Q: What is the starting design, and how does it sit on its target?

A: It is an antibody Fv, with chains VH and VL, set against a bacterial DUF1934 domain-containing protein, or possibly one domain of it. The prediction finds no reliable placement for this Fv. All structures and outcomes here come from a computer model, and real binding may differ.

Q: Here is the target: MSQPSGQQVPVKLHVTTHIYNGKNKESIEWIGFGQYLEKDTSKYIKYEEIIEEGTIKTIIKITEKEGLILRSGAVKMRLPFLINKQKVGSYESPYGVFQLVTDTKRLALEVEQQATTGSLDILYDLKMQGSNNGTYHMTISFKEETE

And here is the starting Fv: VH: QVQLPESGPRLVKPSETLSLTCSVSGESITAGLNLWTWIRQHPGKGLEWIGNILGESNTDYSPSLKTRLTISIDTSKNQFYLRLNSATAADTAVYYCARNNLQIGFYGGGKMQIDVWGQGTTVTVSS VL: DIVMTQSPLSLPVTPGEPASISCRSSQSLVNSLGYNILDWYLQKPGQSPQLLIYLASNRASGVPDRFSGSGSGTYFTLKISRVEAEDVGVYYCMQALQPPHTFGQGTKVEIK

Predicted structure:
């Protein structure tokens, strides 16, 4: 397969996560800059967040039916996604390592071919150490950063 | 508004089982990610962690008590329990139940803190 | 077990003056992410303990900024920049790196 991609494209990112737990809804929003790249059949979104505890680097890998979110730095997290399947991941917090289970309801990435502009939509239920931890709706819109 | 009243016998005879109940009010015991915890304080001494339970069966016990200790949970009653077999005078203490709350940050690090304590119940082991 | 040793065990203070409490652990409290898993609690007279400082240096919600924590590895310090009358009670350090979670012996802070 031809490999014309592999160069990282600077993008502006708008990341929104809605968390539903019973009757409660919590929303988290982040706007910043990162990178988009394609390699083989995979698409990647990378960004860094600065939080009180330090820096968190996030890498999101998407294929047709699978996704993976990796976070490293102040925490260490692996969130795998497979449409309509449960997958086992992990979260290393300051206080220990916890098993995660994702139950993926929606996983969609749309990218415009001529411009690096697109959106990612992930909807999943999360369990942590066997306990229900809510339903997560993560959306990312991104647009190529122009000079 | 979450409260953790302890209950159970205040006097236990040696060799019998020390049994305490923690009733969780103000939230479901299955809500969030909580290590439901027992801590005791001997007369004139400091705090001693006994153990905790996460979910229905993930227990951690103090090694010095492990062979005599059971911590369990009943989600239908919104309660968790301490059972310490073969009690001795050395088990005389104020017993606290506590919520050790783990908040896992989606974009960042989590934190864990014992953020709710019961009022404490004195248990005396004496003939 | 990780042994936690506090000093001093008794600390008479004058209101308005600074106070300092140390805590030593028998082994490093640094986890694989580089965090020091060391918390400070205050048990005021007649009350249950309350969290003051977590992860060695972070103030818990609602804790006045006159309280600060510092240290790394095996040696930690809690400081009160200007002691107030409501600060009396017993201060405990606690490690949560590994079970059994262990407390220091406590430092009783009281007004002279």
């Amino acid at each position: 397969m031809s490999q014309p991609s592999g160069q990282q494209v600077p993008v502006k990112l708008h990341v929104t996560t809605h968390i539903y737990n019973g009757k409660n809804k919590e929303s988290i929003e982040w706007i910043g800059f990162g990178q988009y790249l394609e390699k083989d059949t995979s698409k990647y979104i990378k960004y860094e967040e600065i939080i009180e505890e330090g820096t968190i680097k996030t890498i999101i890998k998407i294929t047709e039916k699978e996704g993976l979110i990796l976070r490293s730095g102040a925490v260490k997290m692996r969130l795998p996604f497979l449409i309509n399947k449960q997958k086992v991941g992990s979260y290393e917090s300051p206080y220990g390592v916890f098993q995660l289970v994702t139950d993926t309801k929606r996983l969609a990435l749309e990218v415009e071919q001529q411009a690096t502009t697109g959106s990612l939509d992930i909807l999943y239920d999360l369990k942590m150490q066997g306990s229900n931890n809510g339903t997560y709706h993560m959306t990312i819109s991104f647009k190529e950063e122009t000079e | 508004q979450v409260q953790l009243p302890e209950s159970g016998p205040r006097l236990v005879k040696p060799s019998e089982t020390l049994s305490l109940t923690c009733s969780v009010s103000g939230e479901s015991i299955t809500a969030g990610l909580n290590l439901w915890t027992w801590i005791r304080q001997h007369p004139g001494k400091g705090l001693e962690w006994i153990g905790n339970i996460l979910g229905e069966s993930n227990t951690d016990y103090s090694p010095s008590l492990k062979t005599r200790l059971t911590i369990s949970i009943d989600t239908s009653k919104n309660q968790f329990y301490l059972r310490l077999n073969s009690a001795t005078a050395a088990d005389t203490a104020v017993y606290y139940c506590a919520r050790n709350n783990l908040q896992i940050g989606f974009y960042g690090g989590g934190k864990m803190q014992i953020d709710v304590w019961g009022q404490g119940t004195t248990v005396t082991v004496s003939s | 077990d990780i042994v936690m040793t506090q000093s001093p065990l008794s600390l008479p203070v004058t209101p308005g003056e600074p106070a300092s409490i140390s805590c030593r652990s028998s082994q490093s409290l640094v986890n694989s992410l580089g965090y020091n898993i060391l918390d400070w609690y205050l048990q005021k007279p007649g009350q249950s303990p309350q969290l003051l400082i977590y992860l060695a240096s972070n103030r818990a919600s609602g804790v006045p900024d006159r309280f600060s924590g510092s240290g790394s590895g095996t040696y930690f310090t809690l400081k009160i920049s200007r002691v107030e009358a409501e600060d009396v009670g017993v201060y405990y350090c606690m490690q949560a790196l590994q079970p059994p979670h262990t407390f220091g012996q406590g430092t009783k802070v009281e007004i002279k």

How are the residues labelled?

A: They are numbered sequentially along each chain, without an antibody numbering scheme. Binder residues carry VH or VL, and all others belong to the target.

Q: What does VL N31S do?

A: VL Asn31 is in CDR-L1 and has no contacts to assign while the placement is uncertain. Predicted affinity is about unchanged. The serine variant has no settled position either, so this swap of small polar residues says little. The start remains the working design.

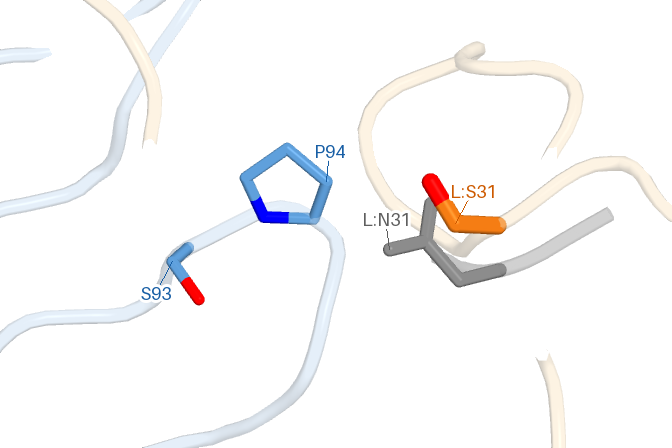
VL N31S is shown near target Ser93 and Pro94, with the old side chain gray, the new one orange and the target's residues blue. Only one of the repeated predictions is pictured each time, with dashes for its possible hydrogen bonds; the description keeps to bonds found in a majority of the models.

Q: And VL N58K?

A: VL Asn58, in CDR-L2, likewise has no dependable contacts. The variant comes out ahead in the prediction and becomes the working design. The Fv now has a defined position, with VL Lys58 forming salt bridges to Glu52 and Glu53 and resting against Glu53. A long, positive side chain probably suits this acidic loop better than a short, neutral amide.

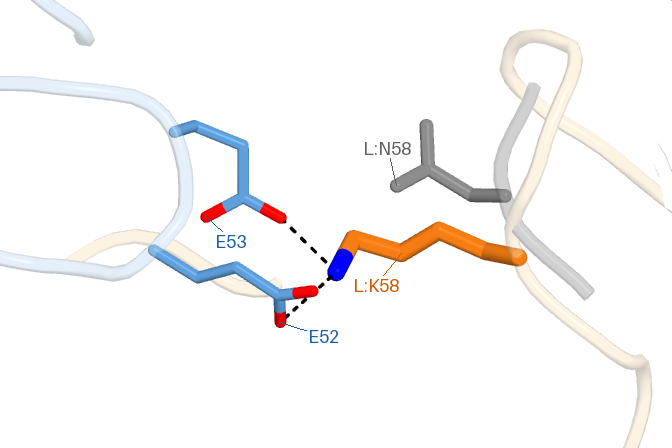
VL N58K is shown with target Glu52 and Glu53.

Q: VH Leu54, in CDR-H2, lies against Gln129. What happens with VH L54F?

A: It is a poorer predicted binder, so the leucine stays. The ring touches Phe98 as well as Gln129, and VH Tyr107 reaches Ile56, but the backbone of VH Gly105 loses its hydrogen bond to Tyr91. Accommodating the larger side chain may cost more than the added packing returns.

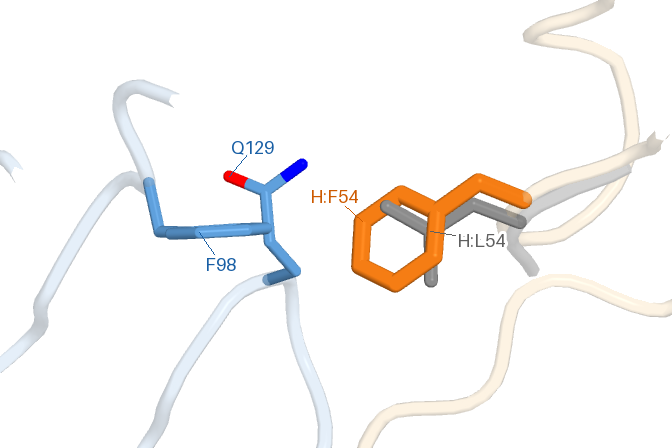
VH L54F is shown with target Phe98 and Gln129.

Q: What about VH Q103N, in CDR-H3?

A: VH Gln103 makes no consistent contact with the target. With the shorter amide, predicted affinity rises, and the substitution is kept. VH Asn103 only grazes Tyr91, but the Fv shifts. VH Thr30 gains a hydrogen bond to Asn21, the VH Gly32 backbone gains one to Asn133, and VH Leu54 meets Phe98. In exchange, VH Ile104 leaves Tyr91 and Met128, and VH Gly105 loses its bond to Tyr91. The benefit probably comes from this reseating more than from the asparagine's own contact.

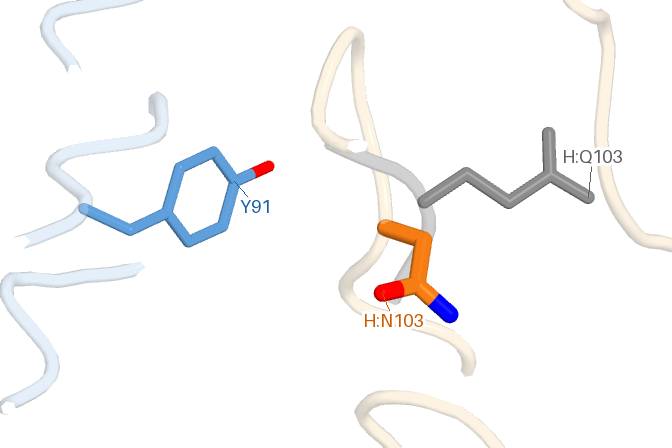
VH Q103N is shown with target Tyr91, with the old binder laid onto the new pose.

Q: How does VH L33Y fare?

A: VH Leu33, in CDR-H1, nestles against Tyr91, Phe98 and Met128. The variant falls behind in the prediction and is dropped. Of those partners, the tyrosine keeps only Met128. VH Ile104 returns to Tyr91 and Met128, but VH Leu54 leaves Phe98 and VH Glu56 loses a backbone hydrogen bond to Ser131. This hydrophobic patch seems to fit a compact side chain better than a long ring with a polar tip.

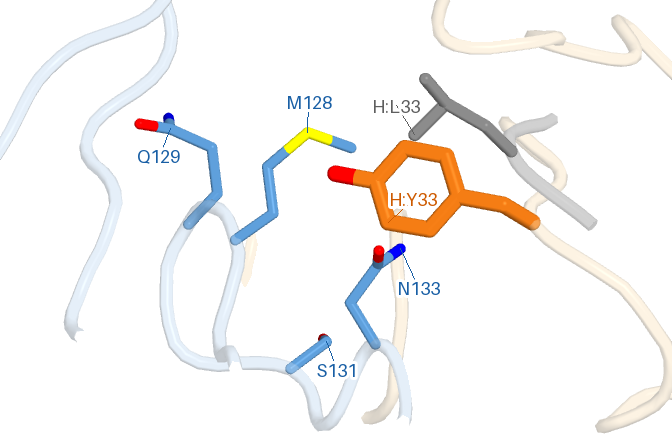
VH L33Y is shown with target Met128, Gln129, Ser131 and Asn133, with the old binder laid onto the new pose.

Q: VL Leu55, in CDR-L2, covers Pro94 and Tyr95. What is the effect of VL L55G?

A: Predicted affinity falls sharply, and the leucine is retained. Glycine has no lasting contact with the target, and the hydrogen bonds from VH Thr30 to Asn21 and from VH Glu56 to Ser131 also disappear. Removing the nonpolar cover from these rings probably takes away a support for the wider interface.

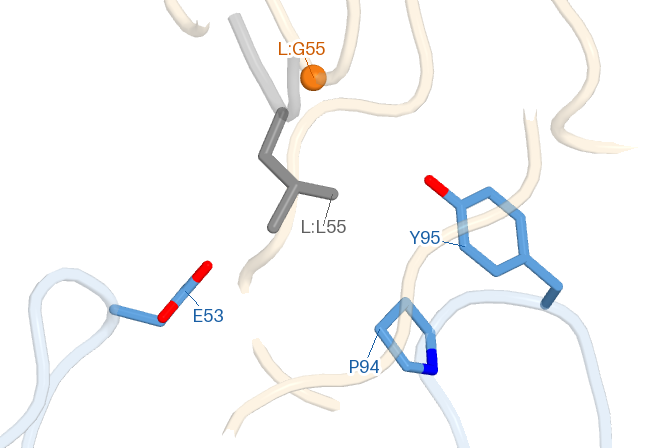
VL L55G is shown with target Glu53, Pro94 and Tyr95.

Q: What does VL Y54I do?

A: VL Tyr54 is a framework residue that lies against Glu53 and hydrogen-bonds to it. The variant is a poorer predicted binder and is set aside. Isoleucine loses Glu53 and just brushes Tyr95, while VH Thr30 and VH Gly32 lose their bonds to Asn21 and Asn133. The likely reason is that isoleucine has neither the reach nor the hydroxyl with which tyrosine meets the glutamate.

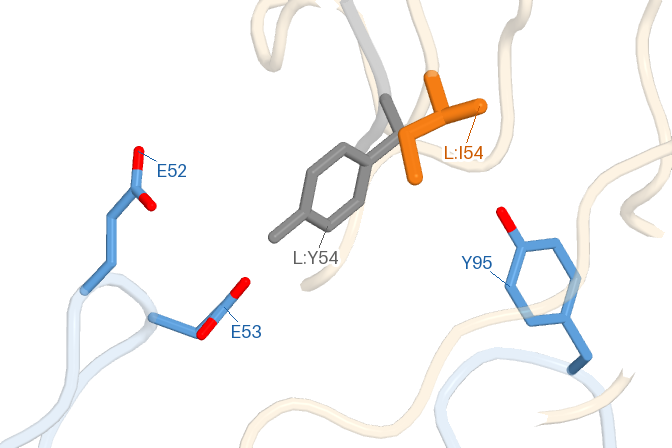
VL Y54I is shown with target Glu52, Glu53 and Tyr95.

Q: And VH S28K + VL Y54H?

A: VH Ser28, in CDR-H1, skims Asn21 and Asn24, and VL Tyr54 holds Glu53 as before. The pair comes out behind in the prediction, so neither is kept. The lysine lies against Asn24, and the histidine preserves the packing and hydrogen bond with Glu53 while adding a bond to Tyr95. However, VL Tyr35 loses its bond to the Glu53 backbone, and VH Glu56 its bond to Ser131. Those losses may matter, but neither substitution can be singled out. A hydrogen bond at VL position 54 does not by itself secure the outcome.

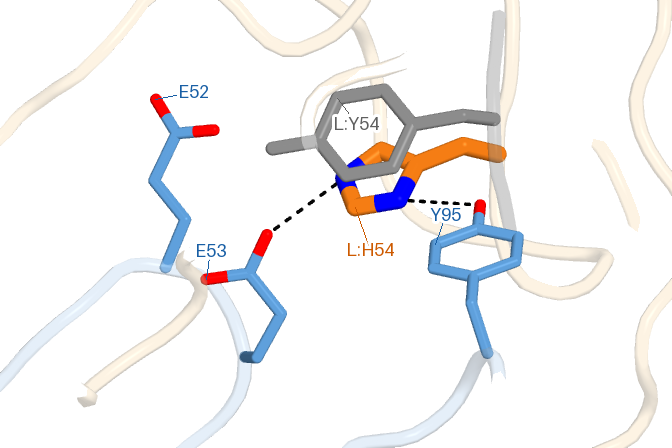
VL Y54H is shown with target Glu52, Glu53 and Tyr95.

Q: VH Gly110, in CDR-H3, makes only glancing contact with Ile28 of the target. What comes of VH G110L?

A: It is a much poorer predicted binder, and the glycine stays. The leucine settles against Val75 and Pro94, and the Fv moves. VH Phe106 picks up Thr17 and Ile28, but the VH hydrogen bonds to Asn21, Asn133 and Ser131 are lost. The loop may need glycine's small size or backbone freedom here.

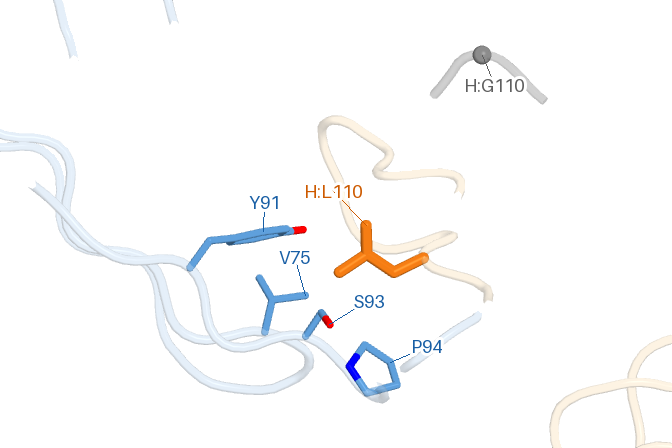
VH G110L is shown with target Val75, Tyr91, Ser93 and Pro94, with the old binder laid onto the new pose.

Q: How about VL L33V?

A: VL Leu33, in CDR-L1, rests on Lys76, Glu92 and Ser93. The variant lands far behind in the prediction and is discarded. The Fv can no longer be placed with confidence, so there are no new contacts to read. Valine is shorter and branches closer to the backbone, so it plausibly cannot span the same surface.

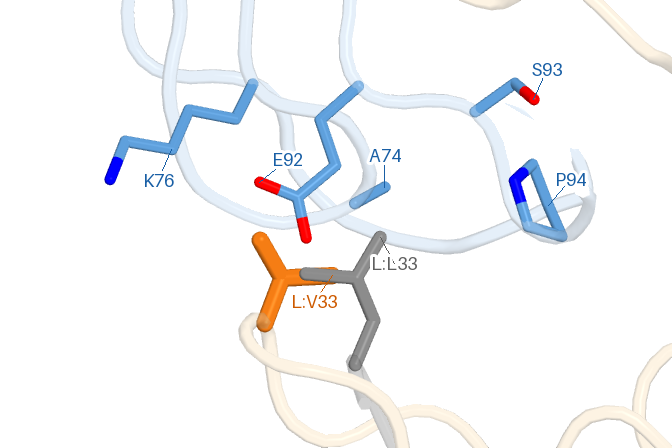
VL L33V is shown with target Ala74, Lys76, Glu92, Ser93 and Pro94.

Q: What happens with VL S32I + VL L55F?

A: VL Ser32, in CDR-L1, hydrogen-bonds to Glu92, and VL Leu55 covers Pro94 and Tyr95. Predicted affinity drops steeply, and the working design is unchanged. Again no reliable placement emerges. Isoleucine cannot supply the serine's side-chain bond, and phenylalanine may crowd a space that leucine fits, but either or both could be responsible.

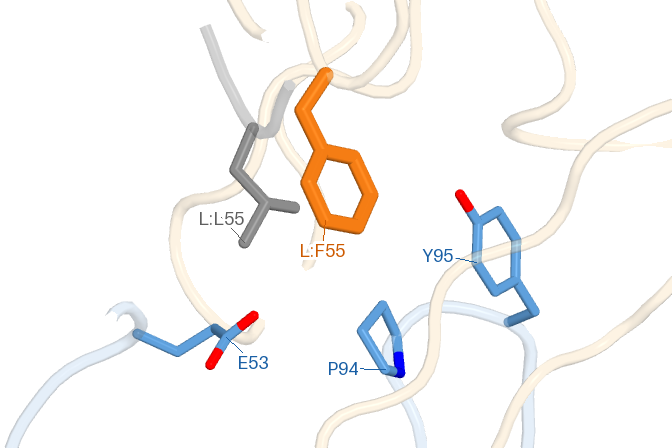
VL L55F is shown with target Glu53, Pro94 and Tyr95.

Q: And VH G32P + VL Y35V?

A: The backbone of VH Gly32, in CDR-H1, bonds to Asn133. VL Tyr35, in CDR-L1, hydrogen-bonds to the backbone of Glu53 and Ala74 and lies against Ala74 and Pro94. This variant is a far poorer predicted binder and is not carried forward. Its position on the target is unresolved. Proline restricts the backbone and lacks an amide hydrogen, while valine lacks tyrosine's ring and hydroxyl. Both are plausible causes, and the pairing cannot separate them.

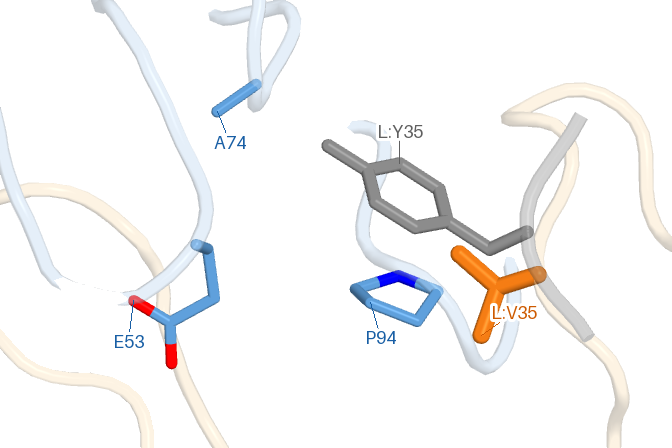
VL Y35V is shown with target Glu53, Ala74 and Pro94.

Q: What does VH S28I do?

A: VH Ser28 still only skims Asn21 and Asn24. Predicted affinity rises, and this becomes the working design. The isoleucine lies along Ile19, Tyr20, Asn21, Asn24, Lys25 and Glu26, and its backbone hydrogen-bonds to Glu26. The VH Gly32 backbone also gains a bond to Tyr136. A branched, nonpolar side chain probably fills out this strand surface better than serine. That seems to outweigh losing the contacts of VH Leu54 and VH Leu102 with Phe98, losing the VH Glu56 bond to Ser131, and bringing VH Glu27 near the like-charged Glu26.

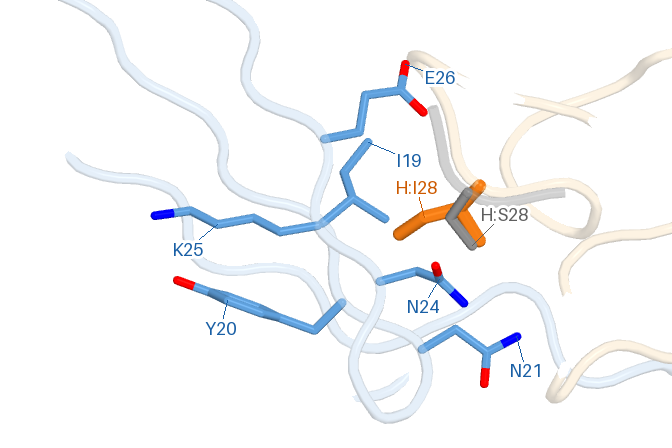
VH S28I is shown with target Ile19, Tyr20, Asn21, Asn24, Lys25 and Glu26, with the old binder laid onto the new pose.

Q: What about VH G108S + VL I37V?

A: VH Gly108, in CDR-H3, is in faint contact with Glu49, Ile56 and Arg71, and VL Ile37, in CDR-L1, sits against Tyr95. The pair comes out ahead in the prediction, and both are kept. The serine tucks against Val15, Trp30 and Tyr47 and hydrogen-bonds to Tyr47, Glu49 and Arg71, while the valine keeps Tyr95. VH Leu54 gains Phe98 and Met128, although VH Leu33 leaves Phe98 and VH Ile28 leaves Ile19. A small hydroxyl group looks well suited to this partly polar site, but without separate variants the gain belongs to the pair.

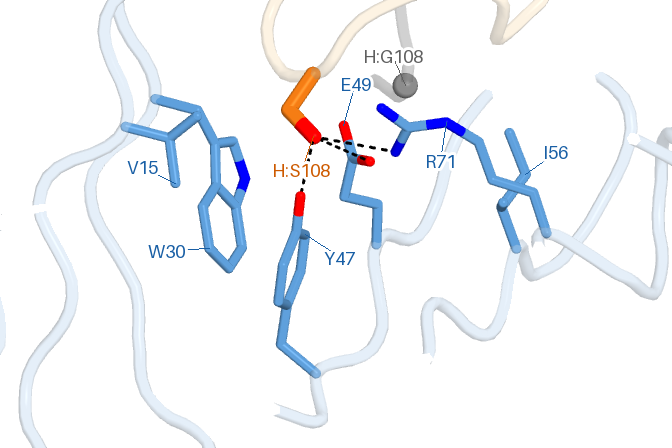
VH G108S is shown with target Val15, Trp30, Tyr47, Glu49, Ile56 and Arg71.

Q: Which design is best overall?

A: The one with VH S28I + Q103N + G108S and VL I37V + N58K. It is a far better predicted binder than the start, and its interface is modelled with confidence.

Its sequence is: VH: QVQLPESGPRLVKPSETLSLTCSVSGEIITAGLNLWTWIRQHPGKGLEWIGNILGESNTDYSPSLKTRLTISIDTSKNQFYLRLNSATAADTAVYYCARNNLNIGFYSGGKMQIDVWGQGTTVTVSS VL: DIVMTQSPLSLPVTPGEPASISCRSSQSLVNSLGYNVLDWYLQKPGQSPQLLIYLASKRASGVPDRFSGSGSGTYFTLKISRVEAEDVGVYYCMQALQPPHTFGQGTKVEIK

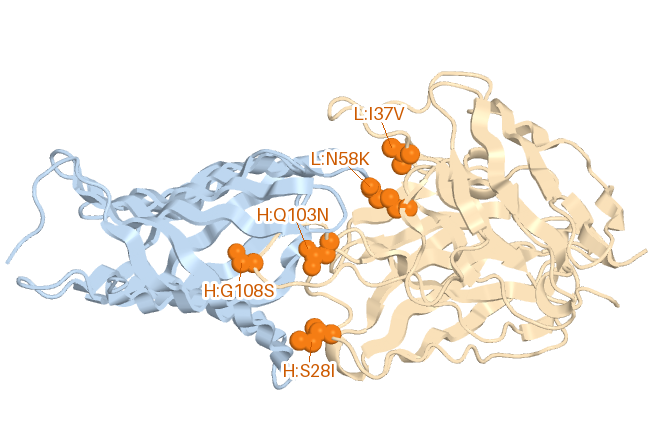
The whole final complex is shown with the target pale blue, the binder pale orange and the side chains that differ from the start as orange spheres.

Q: What does this target want from a binder?

A: The predictions favor a CDR-H3 that brings hydrophobic side chains to the target's strands. VH Phe106 lies among Met77, Tyr91, Leu100, Leu126, Met128 and Tyr136, with VH Ile104 on Val75, Pro94 and Tyr95, and VH Tyr107 on Thr17, Ile19 and Ile28, though no variant tests these positions. The favored loop also has a short amide at VH 103, a small hydroxyl at VH 108 and glycine at VH 110. Beside it, the predictions favor isoleucine at VH 28, along Asn21, Asn24 and Lys25, and leucine over aromatic rings at VH 33 and VH 54, near Met128.

In VL, they favor leucine at 33 against Lys76, Glu92 and Ser93, and leucine at 55 over Pro94 and Tyr95. The acidic loop suits tyrosine at 54 and lysine at 58, although the lysine ends up resting on Glu53 without its earlier salt bridges. The hydrogen bonds of VL Ser32, VL Tyr35 and VH Gly32 look worth preserving, on the weaker evidence of paired substitutions.

The predictions argue against trimming the VL side chains that hold these loops, and against adding bulk that gains a local contact while breaking hydrogen bonds elsewhere.